# Antibody variants against a MarR family transcriptional regulator

The surface this antibody Fv covers on its target, a MarR family transcriptional regulator from Actinomycetes, consists mostly of loops, with some helix and strand. It is rich in arginine and lysine, interspersed with aromatic side chains. Every structure and binding effect described here is computed, not measured.

Target: MAEKHRVRLARVYTEPESGEGQRVLADRLWPRGLKKTDPRVGQWLPAVAPSTELRHWYDHKPERFDEFAARYTHELQSGEEAAALDELRSLVSAGPVTLVTATRDVELSHLTVLAKLLG

Starting binder: VH: QVQLVQSGAEVKKPGSSVKVSCKASGGTFSNAPISWVRQAPGQGLEYLGEVLPLYVVKNYNKKFKGRVTITADKSTSTAYMELSSLRSEDTAVYYCARDEEYSEDYPRPFAYWGQGTMVTVSS VL: DVVMTQSPLSLPVTLGQPASISCRSSQSLLEEQAIYTFNWFQQRPGQSPRRLIYKASTRSSGVPDRFSGSGSGTDFTLKISRVEAEDVGVYYCMQPFFTDVTFGQGTKLEIK

Folding the sequences together gives this model.
């Protein structure tokens, strides 16, 4: 598998590392405790995040992840979420990207779904 | 089941420093911010700042810039707030508070509170 | 900084009657962020504060259903449908959006 323009995932609170490239916050809500100017956020792209309704239904219950992933993938096919996903694809084609989230468990987050779609 | 237990009351002279501790139990210490809030006698609540222990992320109220230092010790599940160059106006009850673990769709701030620590600054 | 302005600052209420407390932010917040980050706290005499409401209208665990929160944009309201003696205390609104956490001035609820 080629390694160019890999998409990395992290919690937004981690310190940036060399080779991360552009950090993109893919959450609808701003992270608790970070000022607007905090460099850990990078670019805030709230429109790519899951709908409020889907987020509330999922509530990070592991047994719901597969259905969440399918429904979120469907949301990303139209409207503002599709446009935001296209913007994210442009960033990935230009260089390395690290997707960040305030979500505690990154592997059960929407970032995992985005990474599959971008890879 | 999250509990926050603070250190005892302190009497301090102007110009000195105070360091208040906040020991957490009954939950995961590292994955939610611990914040400090004070309340002068007969007054409202005033935010001082916070630390997210796992990542050592800190935020301070600009009003206290340079006088407040907030730290955390993950090995003892304890947060600390130090206030330097004390003045009589710093006489207050100092509280620690902790968020619930972050929900995927919204922050849930200040779900748990310590019992408070009275700090009296007098000559 | 965002300034949170509560009204009234003093609220004498007859037992069993409703009470209403308003809070207004000085800065227009993004609608979703404002709703999801708006909070209410109660401080009974001699006690630490206690969170009553988060995300504008969701009651914290153990909070009686006589407490309700509502609002959007810059204007939020806490209501108590029937005031009880244990409701005496000071009520604070709070938001942690973008800047430092800010509290309203407090509303002192008393039984008259």
């Amino acid at each position: 598998m080629a390694e160019k323009h890999r998409v990395r995932l992290a919690r937004v609170y981690t310190e940036p590392e060399s080779g991360e490239g552009q950090r993109v916050l893919a959450d609808r809500l701003w992270p608790r405790g970070l000022k607007k100017t905090d460099p850990r956020v990078g670019q805030w792209l709230p429109a790519v995040a899951p709908s409020t309704e889907l987020r509330h239904w999922y509530d990070h219950k592991p047994e719901r992840f597969d259905e969440f992933a399918a429904r979120y993938t469907h949301e990303l096919q139209s409207g503002e979420e599709a446009a935001a996903l296209d913007e994210l694809r442009s960033l990935v084609s230009a260089g390395p990207v690290t997707l960040v989230t305030a979500t505690r468990d990154v592997e059960l987050s929407h970032l995992t779904v985005l990474a599959k779609l971008l890879g | 089941q999250v509990q926050l237990v603070q250190s005892g009351a302190e009497v301090k002279k102007p110009g000195s420093s105070v360091k208040v501790s906040c020991k957490a139990s009954g939950g995961t210490f590292s994955n939610a911010p611990i914040s400090w809030v004070r309340q002068a006698p007969g007054q409202g609540l005033e935010y001082l700042g916070e630390v997210l222990p796992l990542y050592v992320v800190k935020n301070y109220n600009k009003k206290f810039k340079g006088r407040v230092t907030i730290t955390a010790d993950k090995s003892t599940s304890t947060a600390y707030m130090e206030l330097s160059s004390l003045r009589s106006e710093d006489t207050a009850v100092y509280y620690c508070a902790r968020d619930e673990e972050y929900s995927e769709d919204y922050p849930r701030p200040f779900a748990y509170w310590g019992q408070g620590t009275m700090v009296t600054v007098s000559s | 900084d965002v300034v949170m302005t509560q009204s009234p600052l003093s609220l004498p209420v007859t037992l069993g009657q409703p009470a209403s407390i308003s809070c207004r932010s000085s800065q227009s917040l993004l609608e979703e962020q404002a709703i999801y980050t708006f909070n209410w706290f109660q401080q009974r005499p001699g006690q630490s504060p206690r969170r009553l409401i988060y995300k504008a209208s969701t009651r914290s665990s153990g909070v009686p259903d006589r407490f309700s929160g509502s609002g959007s944009g810059t204007d939020f309201t806490l209501k108590i449908s029937r005031v009880e003696a244990e409701d005496v205390g000071v009520y604070y609104c709070m938001q942690p959006f973008f800047t430092d956490v800010t509290f309203g001035q407090g509303t002192k609820l008393e039984i008259k």

Binder residues carry a chain label, VH or VL, and unlabeled residues belong to the target. Numbering runs sequentially along each chain.

## Variant 1: VL position 99

The swap is T to G at position 99 of VL, in CDR-L3, where threonine makes no lasting target contact. Following this swap, the complex shows improved predicted binding, and the variant becomes the running best.

The glycine backbone hydrogen-bonds to K35 and to the backbone of L34. Removing a branched side chain probably lets the main chain approach the target.

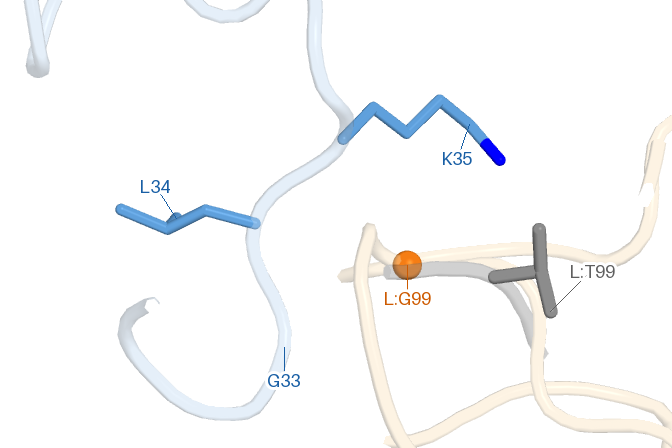
T to G at VL position 99 beside G33, L34 and K35, with the old side chain gray, the new residue orange and the target blue. Only one of the repeated predictions is pictured each time, with dashes for its possible hydrogen bonds; the text goes by what most predictions agree on, which may be fewer bonds.

## Variant 2: VH position 105, VL positions 98 and 99

This variant combines D to Y at VH position 105, F to Y at VL position 98 and G to A at VL position 99. In CDR-H3, the aspartate grazes L29, R55, H60 and T103. In CDR-L3, the phenylalanine rests against W30 and K36, and the glycine bonds to L34 and K35. The predicted outcome is an essentially unchanged complex, so the running best stands.

VH Y105 only brushes A102, while VL Y98 keeps the same partners. VL A99 trades hydrogen bonds for packing against G33, L34 and K35, suggesting that another small residue fits here.

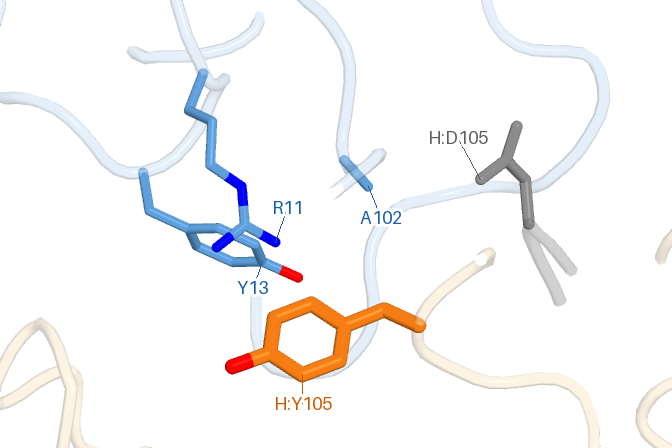
D to Y at VH position 105 with R11, Y13 and A102, the old binder overlaid on the new pose.

## Variant 3: VH positions 55, 99 and 110

The VH swaps are Y to F at position 55, D to N at position 99 and F to I at position 110. The CDR-H2 tyrosine lies against R11, Y13 and T14. In CDR-H3, the aspartate forms a salt bridge with R32, which the phenylalanine grazes. Modeling suggests that the binder loses much of its affinity, and the swaps are dropped.

The complex cannot be placed reliably, so its contacts are unknown. Neutralizing a partner of R32 is a plausible cause, but no swap is tested alone.

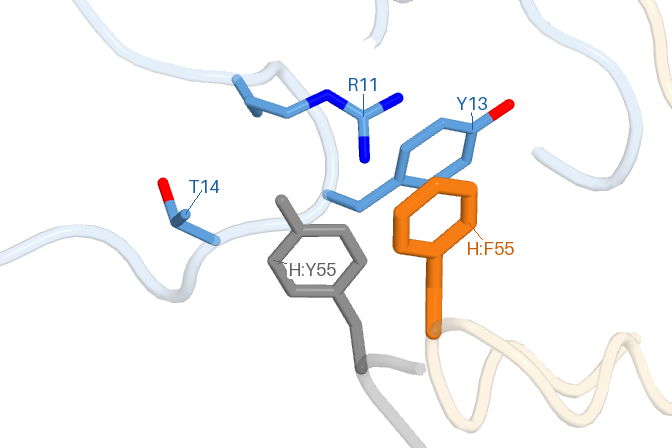
Y to F at VH position 55 with R11, Y13 and T14.

## Variant 4: VH position 107

The swap is P to T at VH position 107, where the CDR-H3 proline lightly contacts R32. With threonine, the binder is predicted to bind far more avidly, and this becomes the running best.

Threonine itself only skims L29, but packing appears elsewhere: VH E50 against R32, VH N59 against G33 and VH D105 against L29. The salt bridge from VH E101 to R104 is lost. Releasing proline's backbone constraint may help neighboring residues settle.

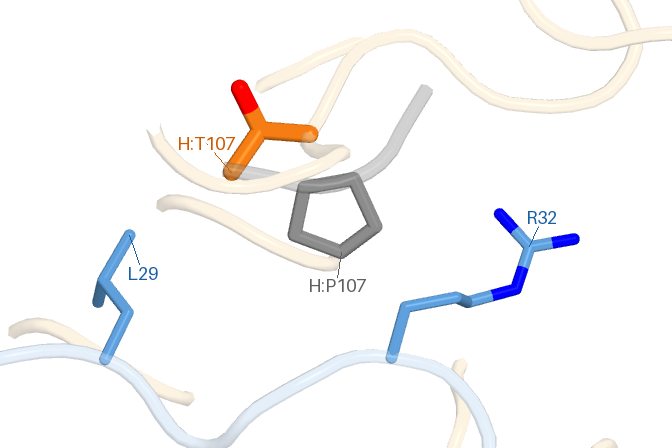
P to T at VH position 107 with L29 and R32.

## Variant 5: VH position 103

The swap is S to N at VH position 103, a CDR-H3 site with no persistent target contact. Following it, the complex shows greatly impaired predicted binding, and serine stays.

Asparagine meets R104 and the target's D105, hydrogen-bonding to their backbones. However, VH P33 and VH E50 lose their packing against R32, and the VH Y60 backbone loses its bond to K35. The local gain may come at the expense of more valuable contacts.

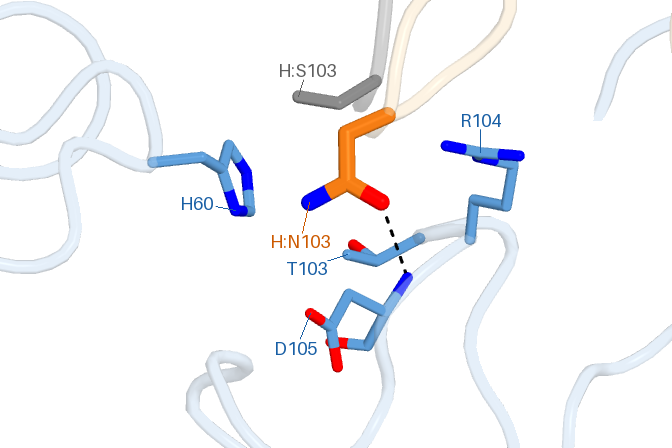
S to N at VH position 103 with target H60, T103, R104 and D105.

## Variant 6: VH positions 56, 58 and 104

The VH swaps are V to G at position 56, K to T at position 58 and E to D at position 104. In CDR-H2, the valine has no stable target partner and the lysine grazes G33. The CDR-H3 glutamate leans on H60. The predicted outcome is a more stable complex, and all three swaps enter the running best.

The CDR-H2 positions remain peripheral. VH D104 sits against T103 and R104 and hydrogen-bonds to the R104 backbone. Elsewhere, VH E50 bonds to the G33 backbone, VH L54 meets R104 and VH D105 rests against R55. The benefit may be distributed, and no single swap can be credited.

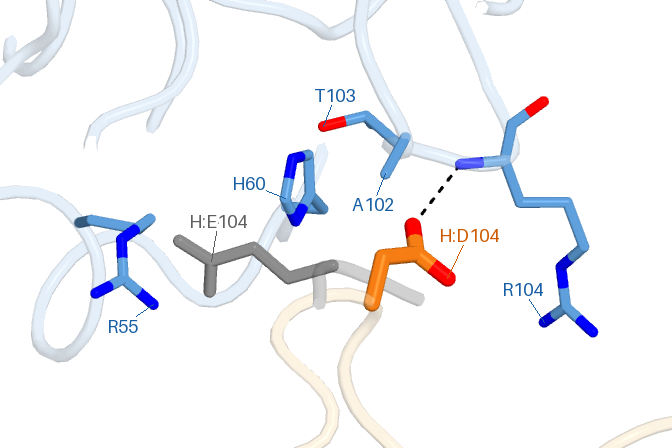
E to D at VH position 104 with R55, H60, A102, T103 and R104.

## Variant 7: VL position 33

The swap is Q to V at VL position 33, in CDR-L1. Glutamine lies against W30 and hydrogen-bonds to its backbone. Modeling suggests that the binder loses affinity, so glutamine stays.

Valine contacts L29 instead. Its short, nonpolar side chain cannot supply the hydrogen bond, which likely explains the loss.

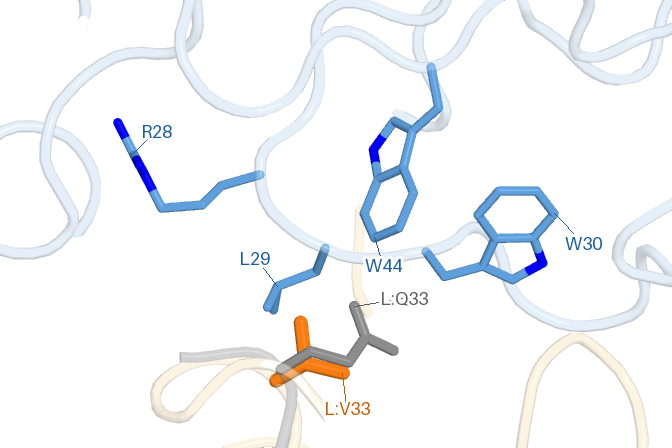
Q to V at VL position 33 with R28, L29, W30 and W44.

## Variant 8: VL positions 30, 33 and 100

The VL swaps are L to Y at position 30, Q to I at position 33 and D to M at position 100. In CDR-L1, the leucine touches W44 and the glutamine holds W30, while the CDR-L3 aspartate forms a salt bridge with K35. With these swaps, the binder is expected to bind far less avidly, and none is kept.

VL Y30 hydrogen-bonds to R28, VL I33 shifts to L29, and VL M100 finds no lasting partner. Losing the hold on W44, W30 and K35 together probably outweighs the new contacts.

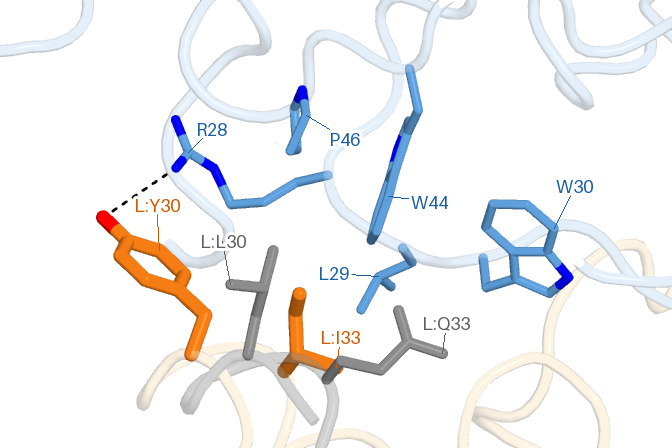
Q to I at VL position 33 and L to Y at VL position 30, with R28, L29, W30, W44 and P46.

## Variant 9: VH position 33

The swap is P to D at VH position 33, where the CDR-H1 proline rests against R32. Following it, predicted binding is about unchanged, and the running best keeps proline.

Aspartate only grazes R32 and forms no salt bridge. That arginine already pairs with VH E50 and VH D99, so another acid may have little to add.

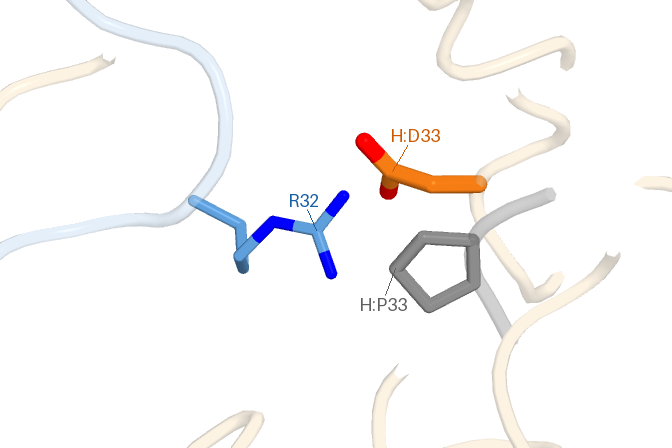
P to D at VH position 33 with R32.

## Variant 10: VH position 59

The swap is N to Q at VH position 59, in CDR-H2. Asparagine fits against G33 and hydrogen-bonds to K35. The predicted outcome is a strongly destabilized complex, and the swap is dropped.

Glutamine keeps these contacts, but VH E50 loses its packing against R32 and its bond to the G33 backbone. The extra methylene may disturb a close fit nearby.

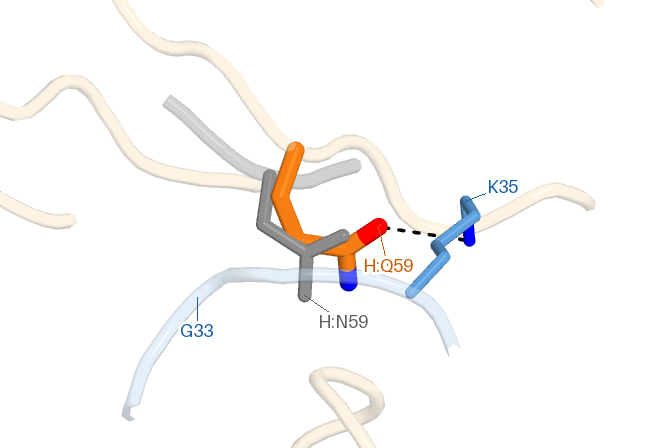
N to Q at VH position 59 with G33 and K35.

## Variant 11: VH position 59

The swap N to H at VH position 59 replaces the same partner of G33 and K35. Modeling suggests a large loss of affinity, so asparagine remains.

Histidine touches both residues without hydrogen-bonding to K35, and the VH Y60 backbone also loses its bond to that lysine. As glutamine fares poorly too, excess size is the likelier common cause.

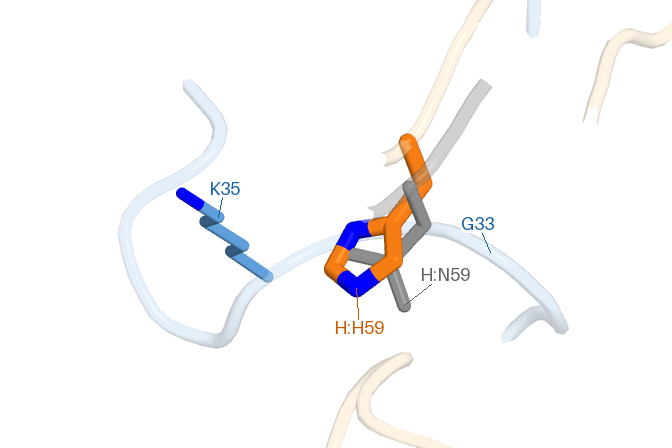
N to H at VH position 59 with G33 and K35.

## Variant 12: VH positions 31 and 54, VL position 33

This variant combines N to W at VH position 31, L to Q at VH position 54 and Q to V at VL position 33. The CDR-H1 asparagine hydrogen-bonds to R104, the CDR-H2 leucine lies against it, and the VL glutamine holds W30. With these swaps, the binder may well bind less avidly, as modeled, and the running best stands.

VH W31 contacts R11 and R104, VH Q54 has no steady partner, and VL V33 merely skims R28, L29 and W44. The valine swap is unfavorable alone and could account for the result.

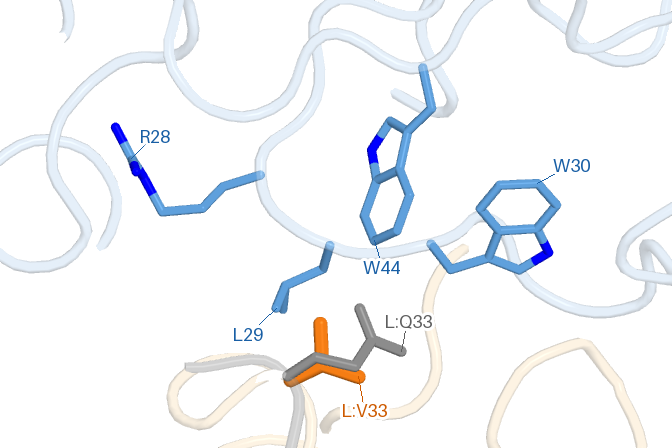
Q to V at VL position 33 with R28, L29, W30 and W44.

## Variant 13: VH position 104

The swap D to E at VH position 104 restores the starting residue, replacing an aspartate that contacts T103 and R104. Following it, the complex shows much the same predicted binding, and aspartate stays.

Glutamate keeps the bond to the R104 backbone, lies against A102 and T103, and adds hydrogen bonds to H60 and the R32 backbone. Either acid seems to serve, hinting that the CDR-H2 swaps contribute to the gain in variant 6.

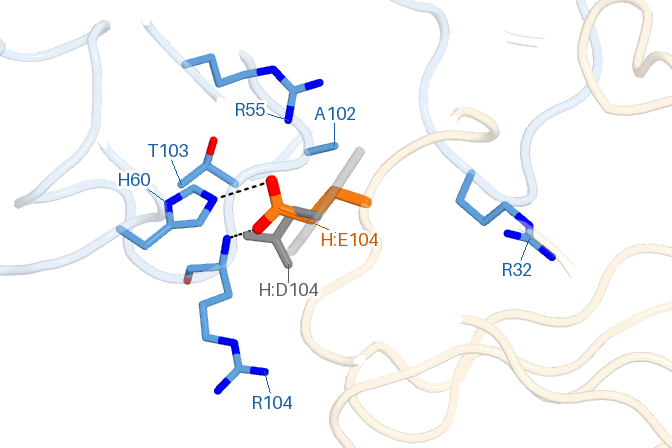
D to E at VH position 104 with R32, R55, H60, A102, T103 and R104.

## Variant 14: VL position 32

The swap is E to F at VL position 32, in CDR-L1. Glutamate lies along R28, forms a salt bridge with it and hydrogen-bonds to T52. The predicted outcome is a much less stable complex, and the swap is dropped.

Phenylalanine turns to W44 and P46, while VL L30 loses contact with W44. The ring apparently gives up the polar contacts only to compete with a neighbor.

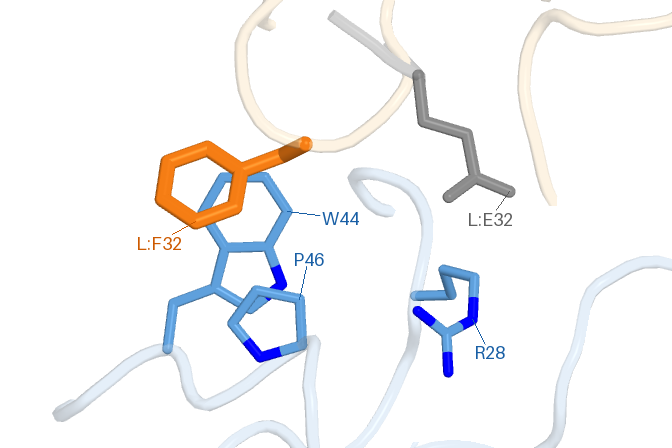
E to F at VL position 32 with R28, W44 and P46, the old binder overlaid on the new pose.

## Variant 15: VL position 32

The swap E to Y at VL position 32 replaces the same partner of R28 and T52. Modeling suggests that affinity falls sharply, so glutamate stays.

Tyrosine also settles against W44, which VL L30 again loses. Its hydroxyl restores none of the polar contacts, supporting the inference that this site favors a carboxylate over a ring.

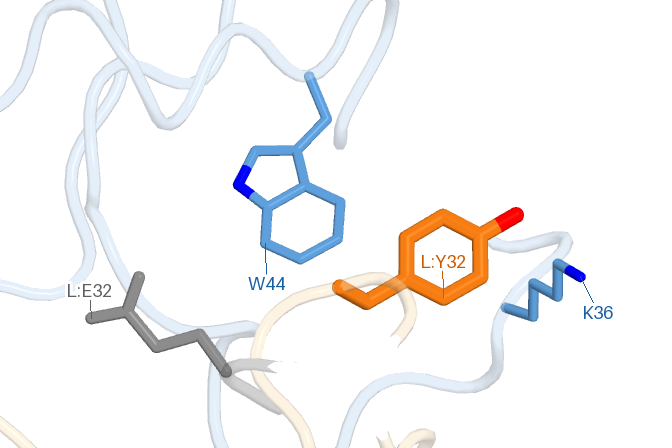
E to Y at VL position 32 with K36 and W44, the old binder overlaid on the new pose.

## The final design

The overall best is variant 6, predicted to bind far better than the start. It carries T to G at VL position 99 and four VH swaps: V to G at position 56, K to T at position 58, E to D at position 104 and P to T at position 107.

Final binder: VH: QVQLVQSGAEVKKPGSSVKVSCKASGGTFSNAPISWVRQAPGQGLEYLGEVLPLYGVTNYNKKFKGRVTITADKSTSTAYMELSSLRSEDTAVYYCARDEEYSDDYTRPFAYWGQGTMVTVSS VL: DVVMTQSPLSLPVTLGQPASISCRSSQSLLEEQAIYTFNWFQQRPGQSPRRLIYKASTRSSGVPDRFSGSGSGTDFTLKISRVEAEDVGVYYCMQPFFGDVTFGQGTKLEIK

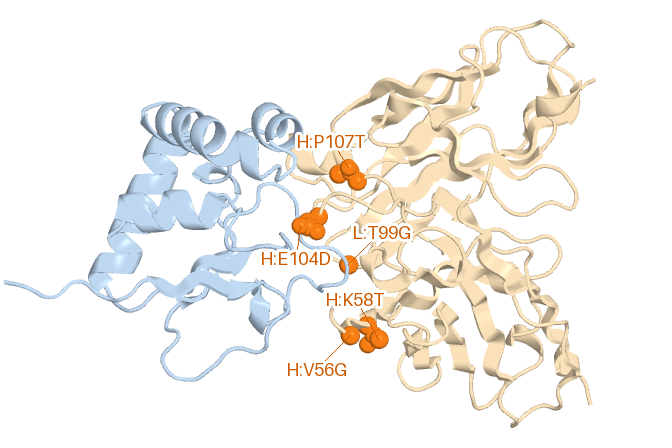
The whole final complex, with the target pale blue, the binder pale orange and side chains that differ from the start as orange spheres.

## What this target wants

The predictions favor acids facing the target's basic residues: VH E50 and VH D99 at R32, VL E32 at R28 and VL D100 at K35. Of these, only VL E32 is tested alone. Either acid suits VH position 104.

Polar contacts with the loop from W30 to K35 also appear central, favoring glutamine at VL position 33, compact asparagine at VH position 59 and a small residue such as glycine at VL position 99. Around them, VL L30 covers W44, an aromatic ring at VL position 98 covers W30, and VH L52, VH Y55 and VH V57 meet Y13. Threonine is strongly preferred to proline at VH position 107.

The predictions argue against aromatic rings at VL position 32, branched nonpolar residues at VL position 33, larger side chains at VH position 59 and asparagine at VH position 103, whose added contacts accompany a looser fit around R32 and K35.